# A minibinder along the strand edge of a DUF5615 protein

The binder covered two strands near the C-terminus of its target, a DUF5615 domain-containing protein from Actinomycetota, together with the adjoining loops and part of a helix. This surface offered exposed backbone, several arginines, and a mixture of acidic and hydrophobic side chains.

Target sequence: MKLLVDEALQDAVAHRLTTAGHDTTHVRILGLAGHTDDEVMALAISDSRVLVTTDTDFGTILALTGAAGPSVVLLRGIGDSVDERVDALLDVLPRVEYELSEGAVVVIEPDRYRMRYLPIDDA

Starting binder, 93 residues: RPATQSDVKRLLSENLEDAVEAGLEFVRSNGPVDAIVFRGVFDGVPVTIEFEFRRISPDVITITARFLGRERAATLRNPTREDIEDTVRRLIN

This is the structural model for those sequences.
Amino acid sequence: MKLLVDEALQDAVAHRLTTAGHDTTHVRILGLAGHTDDEVMALAISDSRVLVTTDTDFGTILALTGAAGPSVVLLRGIGDSVDERVDALLDVLPRVEYELSEGAVVVIEPDRYRMRYLPIDDA
Amino acid sequence: RPATQSDVKRLLSENLEDAVEAGLEFVRSNGPVDAIVFRGVFDGVPVTIEFEFRRISPDVITITARFLGRERAATLRNPTREDIEDTVRRLIN
């Protein structure tokens, strides 16, 4: 999959995902460190990448705007180490690759994950 | 040992509120499909339950449970919280 790793996660996470066969980059490599959430989302869309983050703000933005993309993978309650984050991602990503290609939000927690197709319309 | 029905019931009991809340959120939304997957390990044996929520019409949803290589489903019209809870328990039973 084509992935964009957010500033909240280590560069090493993007490297490990690349080693595992995903086309992965990091916002810092692209010179986007310190950019707004909207700018990061726009790049994910223009580059056809699934955004990988720990920041719940991206899910909130998708819900409030009713947007159909980008797809987002949110790690919640996962430990902060590179190993913990990579292990969670490599376990779940193969299970949701189709849904992420169609436009979805996936929330990964230690003992569960949830998938919701975009757009999110809770009203 | 292989995972058992008792392991599945235990996993559901530990996650029941979250399964029901996922179903309620789906009912209150307009999306075509949501899913939630729970994972546990009992006596070194991994167990999973997947619940898929699928919209058939504005008033009608299907809940599908997948566990122990089985798939069971039920169709609900305008379900309440209690209807969702009773259904997820029954599908696992």

All structures and mutational effects described here were computed by prediction, and none was measured.

In the starting model, the binder's first strand paired with the target, its Ala35, Val37 and Arg39 forming backbone hydrogen bonds to target Met115, Tyr113 and Asp111, respectively. The binder's first helix faced target Arg112 and Arg114, and the following loop met target Asp121. Each trial made one mutation in the running best, initially the starting binder.

## 1. A35Y

For variant A35Y, predicted target affinity was higher than for the starting binder. Alanine had offered only its backbone hydrogen bond to target Met115. Tyrosine kept that bond, packed against target Glu99, Tyr113 and Met115, and hydrogen-bonded to Glu99, apparently using surface that a methyl group could not reach. This variant became the running best.

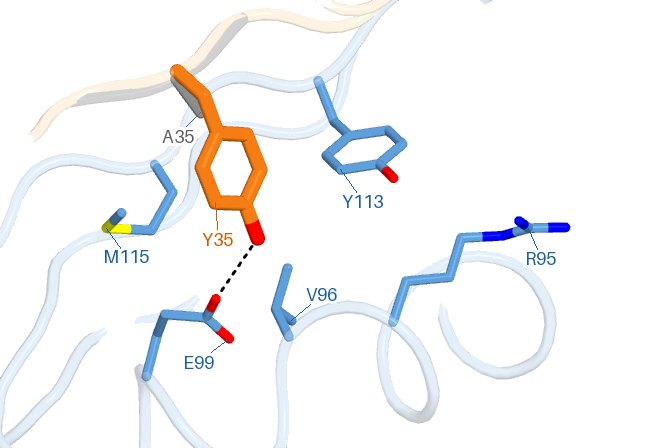
A35Y beside target Glu99, Tyr113 and Met115, with the old side chain gray, the new one orange and target residues blue. Each close-up shows one of several predicted models, with close polar atoms joined by dashes; the text goes by what most predictions agree on, which may be fewer bonds.

## 2. V37D

The computed outcome of V37D for engagement of the target was a large loss. Binder Val37 had paired its backbone with target Tyr113 and rested against that residue. With aspartate, no reliable complex emerged, possibly because a carboxylate suited neither the aromatic neighbor nor the strand.

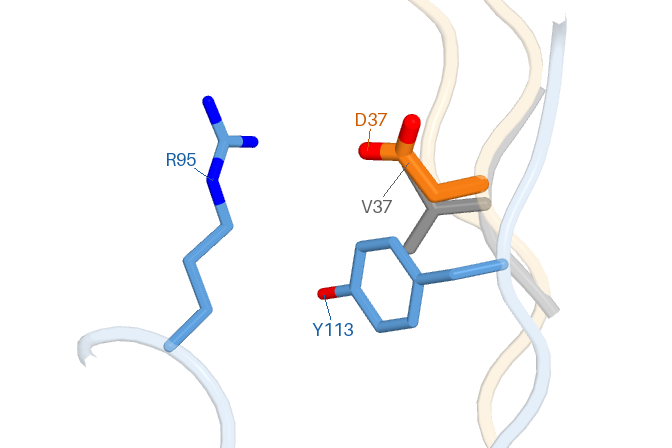
V37D with target Arg95 and Tyr113.

## 3. D34E

One would expect the D34E variant to bind the target more tightly than the running best. Like the aspartate, the binder's new glutamate formed salt bridges with target Arg114 and Arg116 and packed against Arg116. The contacts therefore did not explain the gain, although an extra methylene may have eased the geometry. The running best became D34E/A35Y.

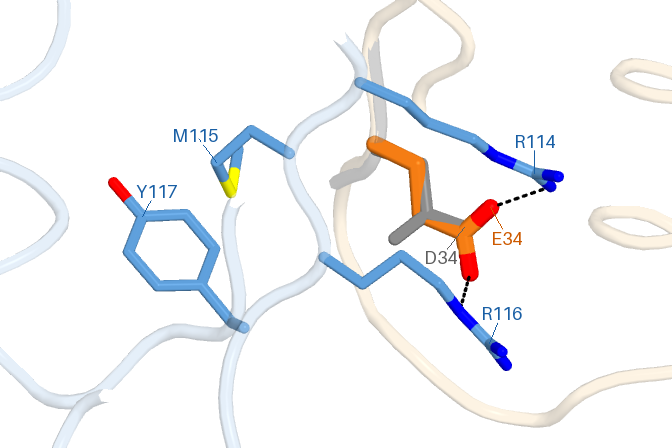
D34E with target Arg114, Met115, Arg116 and Tyr117.

## 4. R39F

R39F was predicted to weaken binding greatly. Binder Arg39 had formed a salt bridge with target Asp91, despite lying near the like charge of target Arg95. Phenylalanine retained the backbone bond to target Asp111 and packed against Asp111, Arg112 and Tyr113, but this evidently could not replace the ion pair. Elsewhere, binder Glu34 lost its bridge to target Arg114.

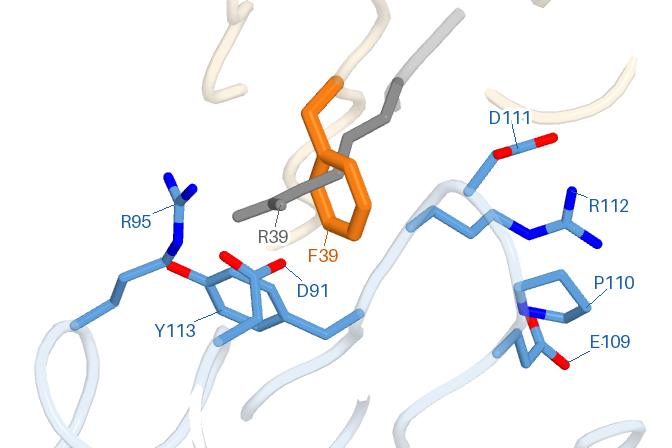
R39F among target Asp91, Arg95, Asp111, Arg112 and Tyr113.

## 5. I36V

Introducing I36V into the binder sharply lowered its modelled affinity. Both side chains packed against target Arg114, but with valine the hydrogen bonds from binder Asn15, Asn30 and Tyr35 to target Arg112, Asp121 and Glu99, respectively, disappeared. Removing one carbon may have altered how the binder was seated.

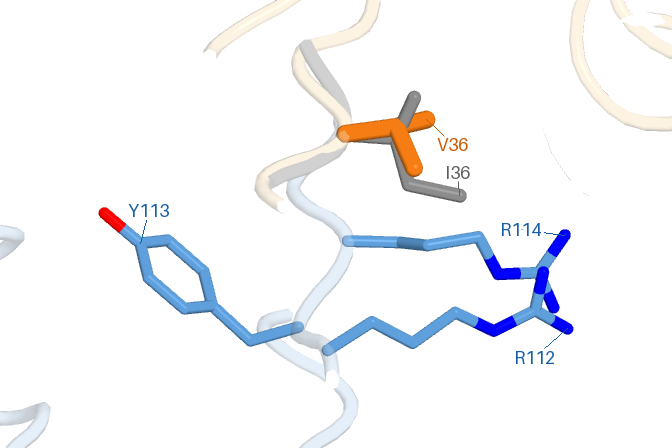
I36V beside target Arg112, Tyr113 and Arg114.

## 6. E34K

Taken alone, the E34K variant was predicted to bind far less tightly than the running best, and it could not be placed on the target with any certainty. Lysine put a positive charge where the binder's glutamate had bridged target Arg114 and Arg116, presumably turning attraction into repulsion.

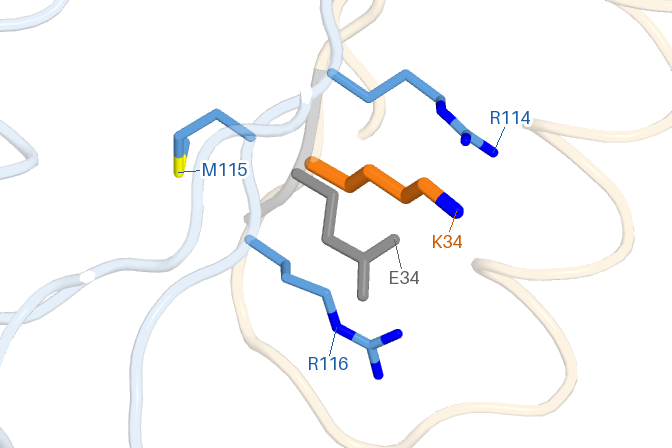
E34K with target Arg114, Met115 and Arg116.

## 7. Y35N

For variant Y35N, computed target affinity was much lower than for the running best. Asparagine preserved the backbone bond and packing with target Met115 but gave up the tyrosine's contacts with target Glu99 and Tyr113. It was probably too short to span the site.

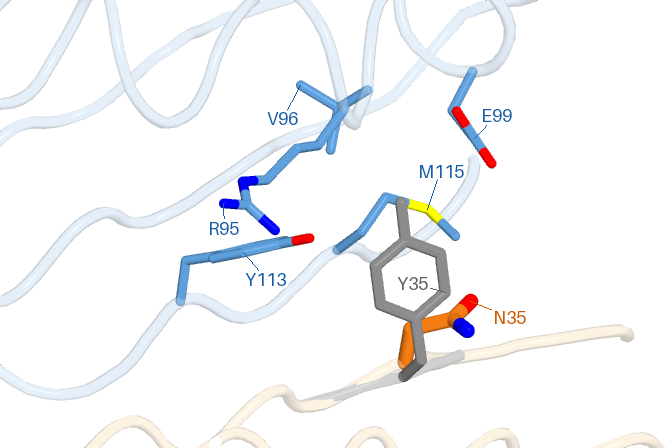
Y35N near target Glu99, Tyr113 and Met115.

## 8. S29E

The predicted outcome of S29E was a severe loss of engagement. Serine, in the binder's loop, had only grazed target Arg116, Asp121 and Asp122, and glutamate merely brushed Arg116. The neighboring binder residues Asn30 and Val33 lost a hydrogen bond to target Asp121 and packing against target Tyr117, respectively. An added charge near the target's acidic tail may have displaced the loop.

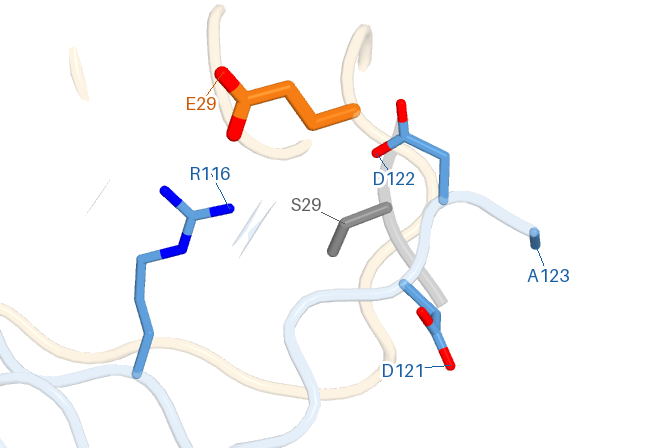
S29E near target Arg116, Asp121, Asp122 and Ala123.

## 9. D18Q

One would expect the D18Q variant to bind much more weakly than the running best. Glutamine on the binder's helix still lay against target Arg112, but the aspartate's salt bridge was gone, as was the hydrogen bond from binder Asn15. Packing without charge seemed insufficient here.

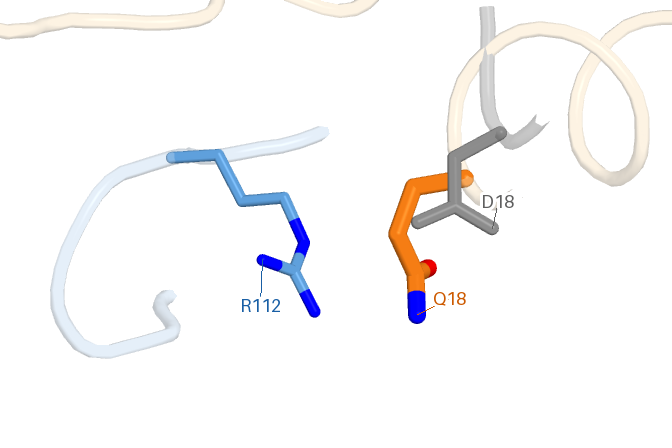
D18Q beside target Arg112.

## 10. E25D

E25D left predicted binding essentially unchanged. Either acid on the binder's helix formed a salt bridge with target Arg114, whose flexible side chain presumably accommodated the difference in length. The running best retained Glu25.

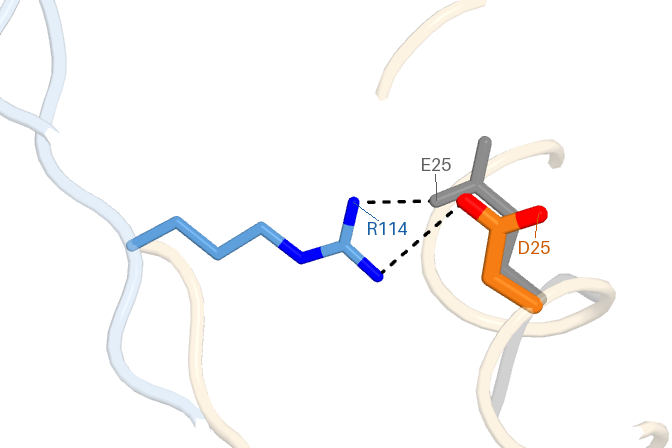
E25D beside target Arg114.

## 11. N15F

Introducing N15F into the binder kept its modelled affinity about level, and the mutation was not carried forward. The asparagine's hydrogen bond to target Arg112 gave way to phenylalanine packing against target Asp111. That bond thus appeared replaceable, so its disappearance in earlier trials was unlikely to explain those losses by itself.

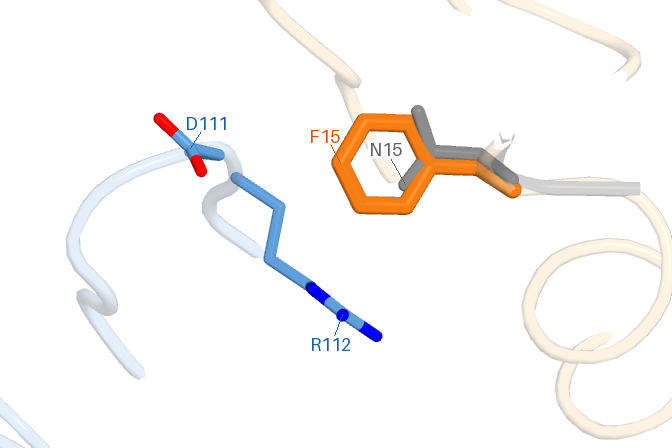
N15F with target Asp111 and Arg112.

## 12. Y35R

Taken alone, the Y35R variant was expected to bind about as tightly as the running best. Arginine kept the contacts with target Met115 and formed a salt bridge with target Glu99, which may have offset the lost packing against Glu99 and Tyr113. Tyrosine remained in the binder.

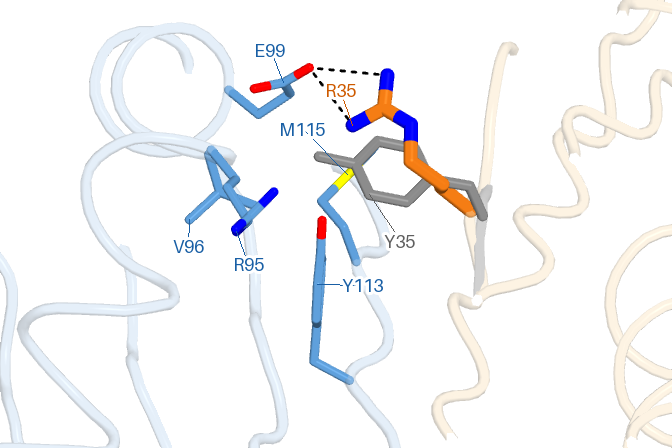
Y35R near target Glu99, Tyr113 and Met115.

## 13. F38D

For variant F38D, predicted target affinity was far below that of the running best. The binder's phenylalanine had packed against target Arg112, and aspartate formed a salt bridge with it instead. However, binder Asn30, Glu34 and Tyr35 lost polar links to target Asp121, Arg116 and Glu99, respectively. The ring may have supported the wider interface in a way that a new ion pair could not.

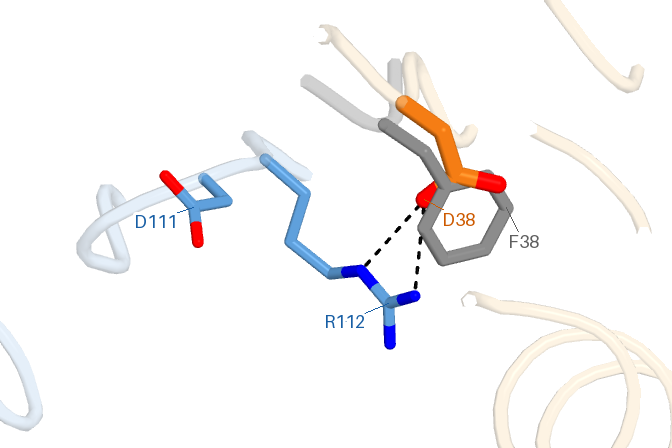
F38D with target Asp111 and Arg112.

## 14. Y35F

The computed outcome of Y35F was no appreciable change in engagement, and tyrosine was retained. Phenylalanine lost the hydrogen bond to target Glu99 but kept the ring's packing and added target Val96. With an aromatic ring in place, the hydroxyl seemed dispensable.

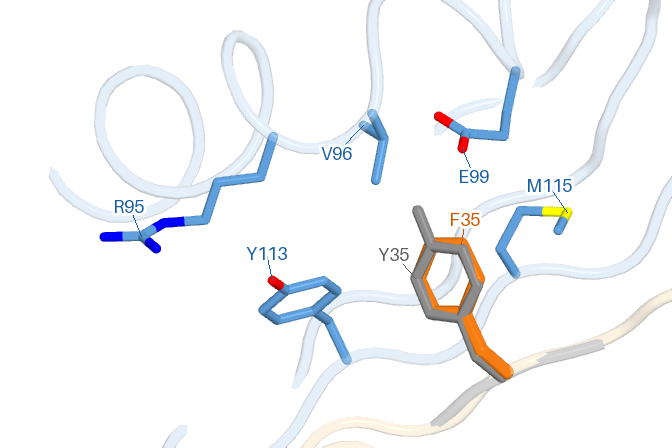
Y35F among target Val96, Glu99, Tyr113 and Met115.

## 15. Y35W

One would expect the Y35W variant to bind more tightly than the running best. Tryptophan maintained the tyrosine's contacts, including a hydrogen bond to target Glu99, and extended its packing to target Arg95, Val96 and Arg114. Binder Glu50 gained a salt bridge with Arg95, while binder Glu34 lost its bridge to Arg114. The broader indole probably filled the space between the target's helix and strand more completely. The running best became D34E/A35W.

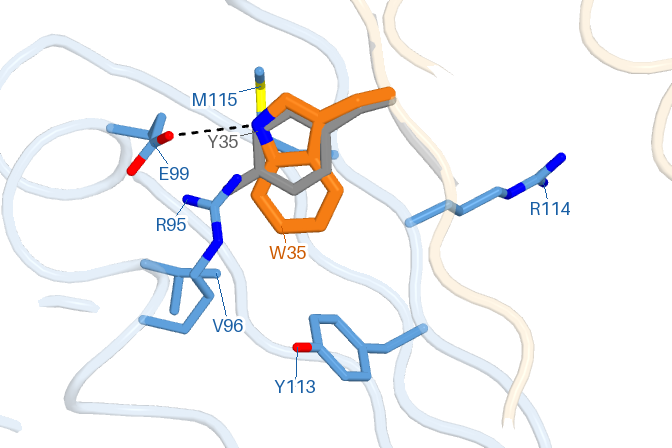
Y35W among target Arg95, Val96, Glu99, Tyr113, Arg114 and Met115.

## 16. W35P

W35P was predicted to weaken binding drastically, and no dependable binding arrangement was found. Proline removed the indole's broad packing and lacks an amide hydrogen, so it probably also disrupted the binder's backbone pairing with target Met115.

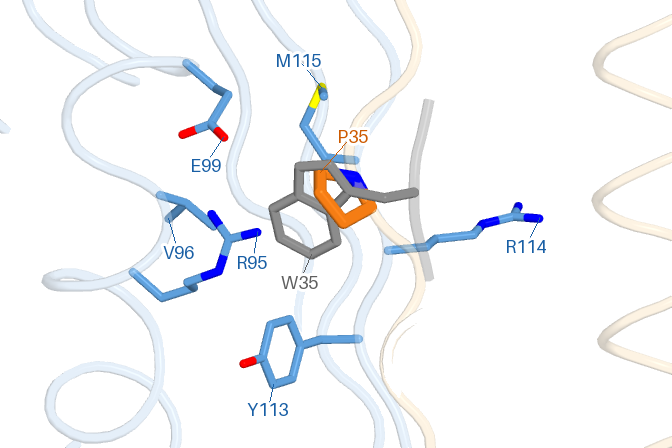
W35P laid onto the earlier design's pose, near target Glu99, Tyr113 and Met115.

## 17. W35D

Introducing W35D into the binder greatly lowered its computed affinity. Aspartate held on to target Met115 but surrendered the indole's other contacts and brought a negative charge close to target Glu99. The bridge from binder Glu50 to target Arg95 also vanished. Small size and repulsion likely both contributed.

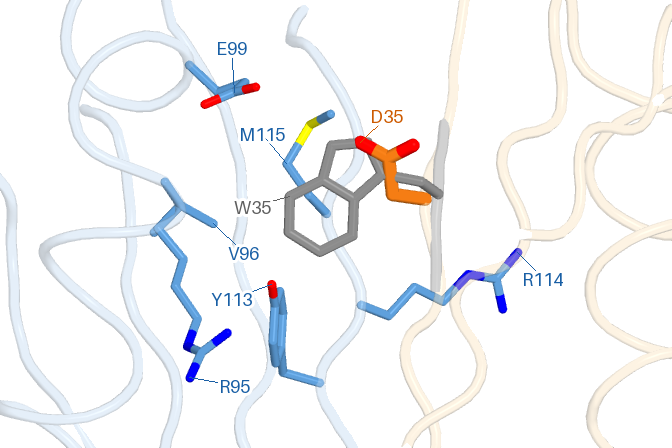
W35D near target Arg95, Glu99, Tyr113 and Met115.

## 18. F38L

Taken alone, the F38L variant was predicted to bind less tightly than the running best, though the loss was milder than with aspartate. Leucine still packed against target Arg112, so the contacts offered no clear explanation. A flat aromatic face may suit arginine better than a branched aliphatic group does.

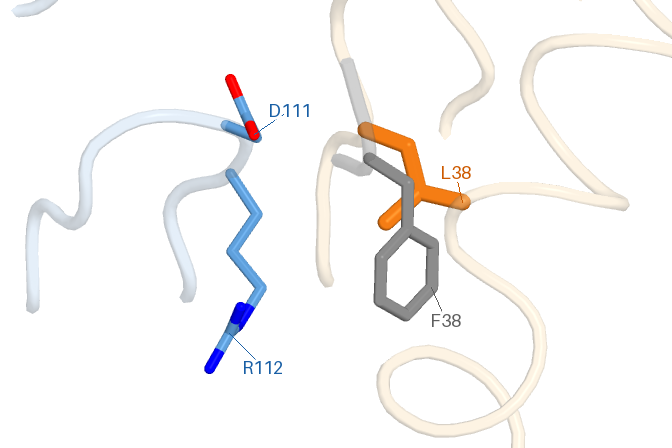
F38L with target Asp111 and Arg112.

## The final design and what the predictions favored

The best design overall carried D34E/A35W. It had a confidently modelled interface and was predicted to bind far better than the starting binder.

Final binder: RPATQSDVKRLLSENLEDAVEAGLEFVRSNGPVEWIVFRGVFDGVPVTIEFEFRRISPDVITITARFLGRERAATLRNPTREDIEDTVRRLIN

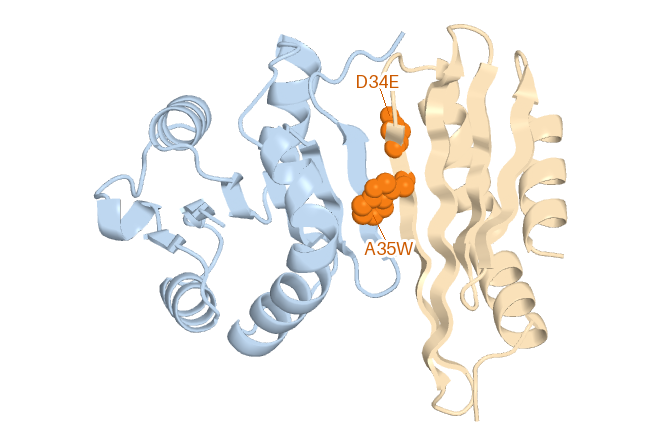
The whole final complex, with the target pale blue, the binder pale orange and the side chains that differ from the start shown as orange spheres.

The predictions favored a binder strand paired with the backbone of target Asp111, Tyr113 and Met115. Binder position 35 called for a large side chain able to reach target Glu99. Tryptophan did best, while tyrosine, phenylalanine and arginine were comparable to one another and tyrosine surpassed alanine. Asparagine, aspartate and proline were strongly disfavored there.

Around this strand pairing, the models favored complementary charges. Binder position 18 needed an acid facing target Arg112, position 25 accepted either acid facing Arg114, and position 34 preferred glutamate beside Arg116. Arginine at binder position 39, paired with target Asp91, did much better than phenylalanine. Binder position 15 was more permissive, accepting asparagine or phenylalanine.

The predictions also favored keeping the binder's hydrophobic Ile36, Val37 and Phe38 against target Arg114, Tyr113 and Arg112, respectively. The changes to avoid were smaller side chains at binder positions 36 and 38, lysine at 34, and new acids at 29, 37 or 38, even where an acid could form a salt bridge.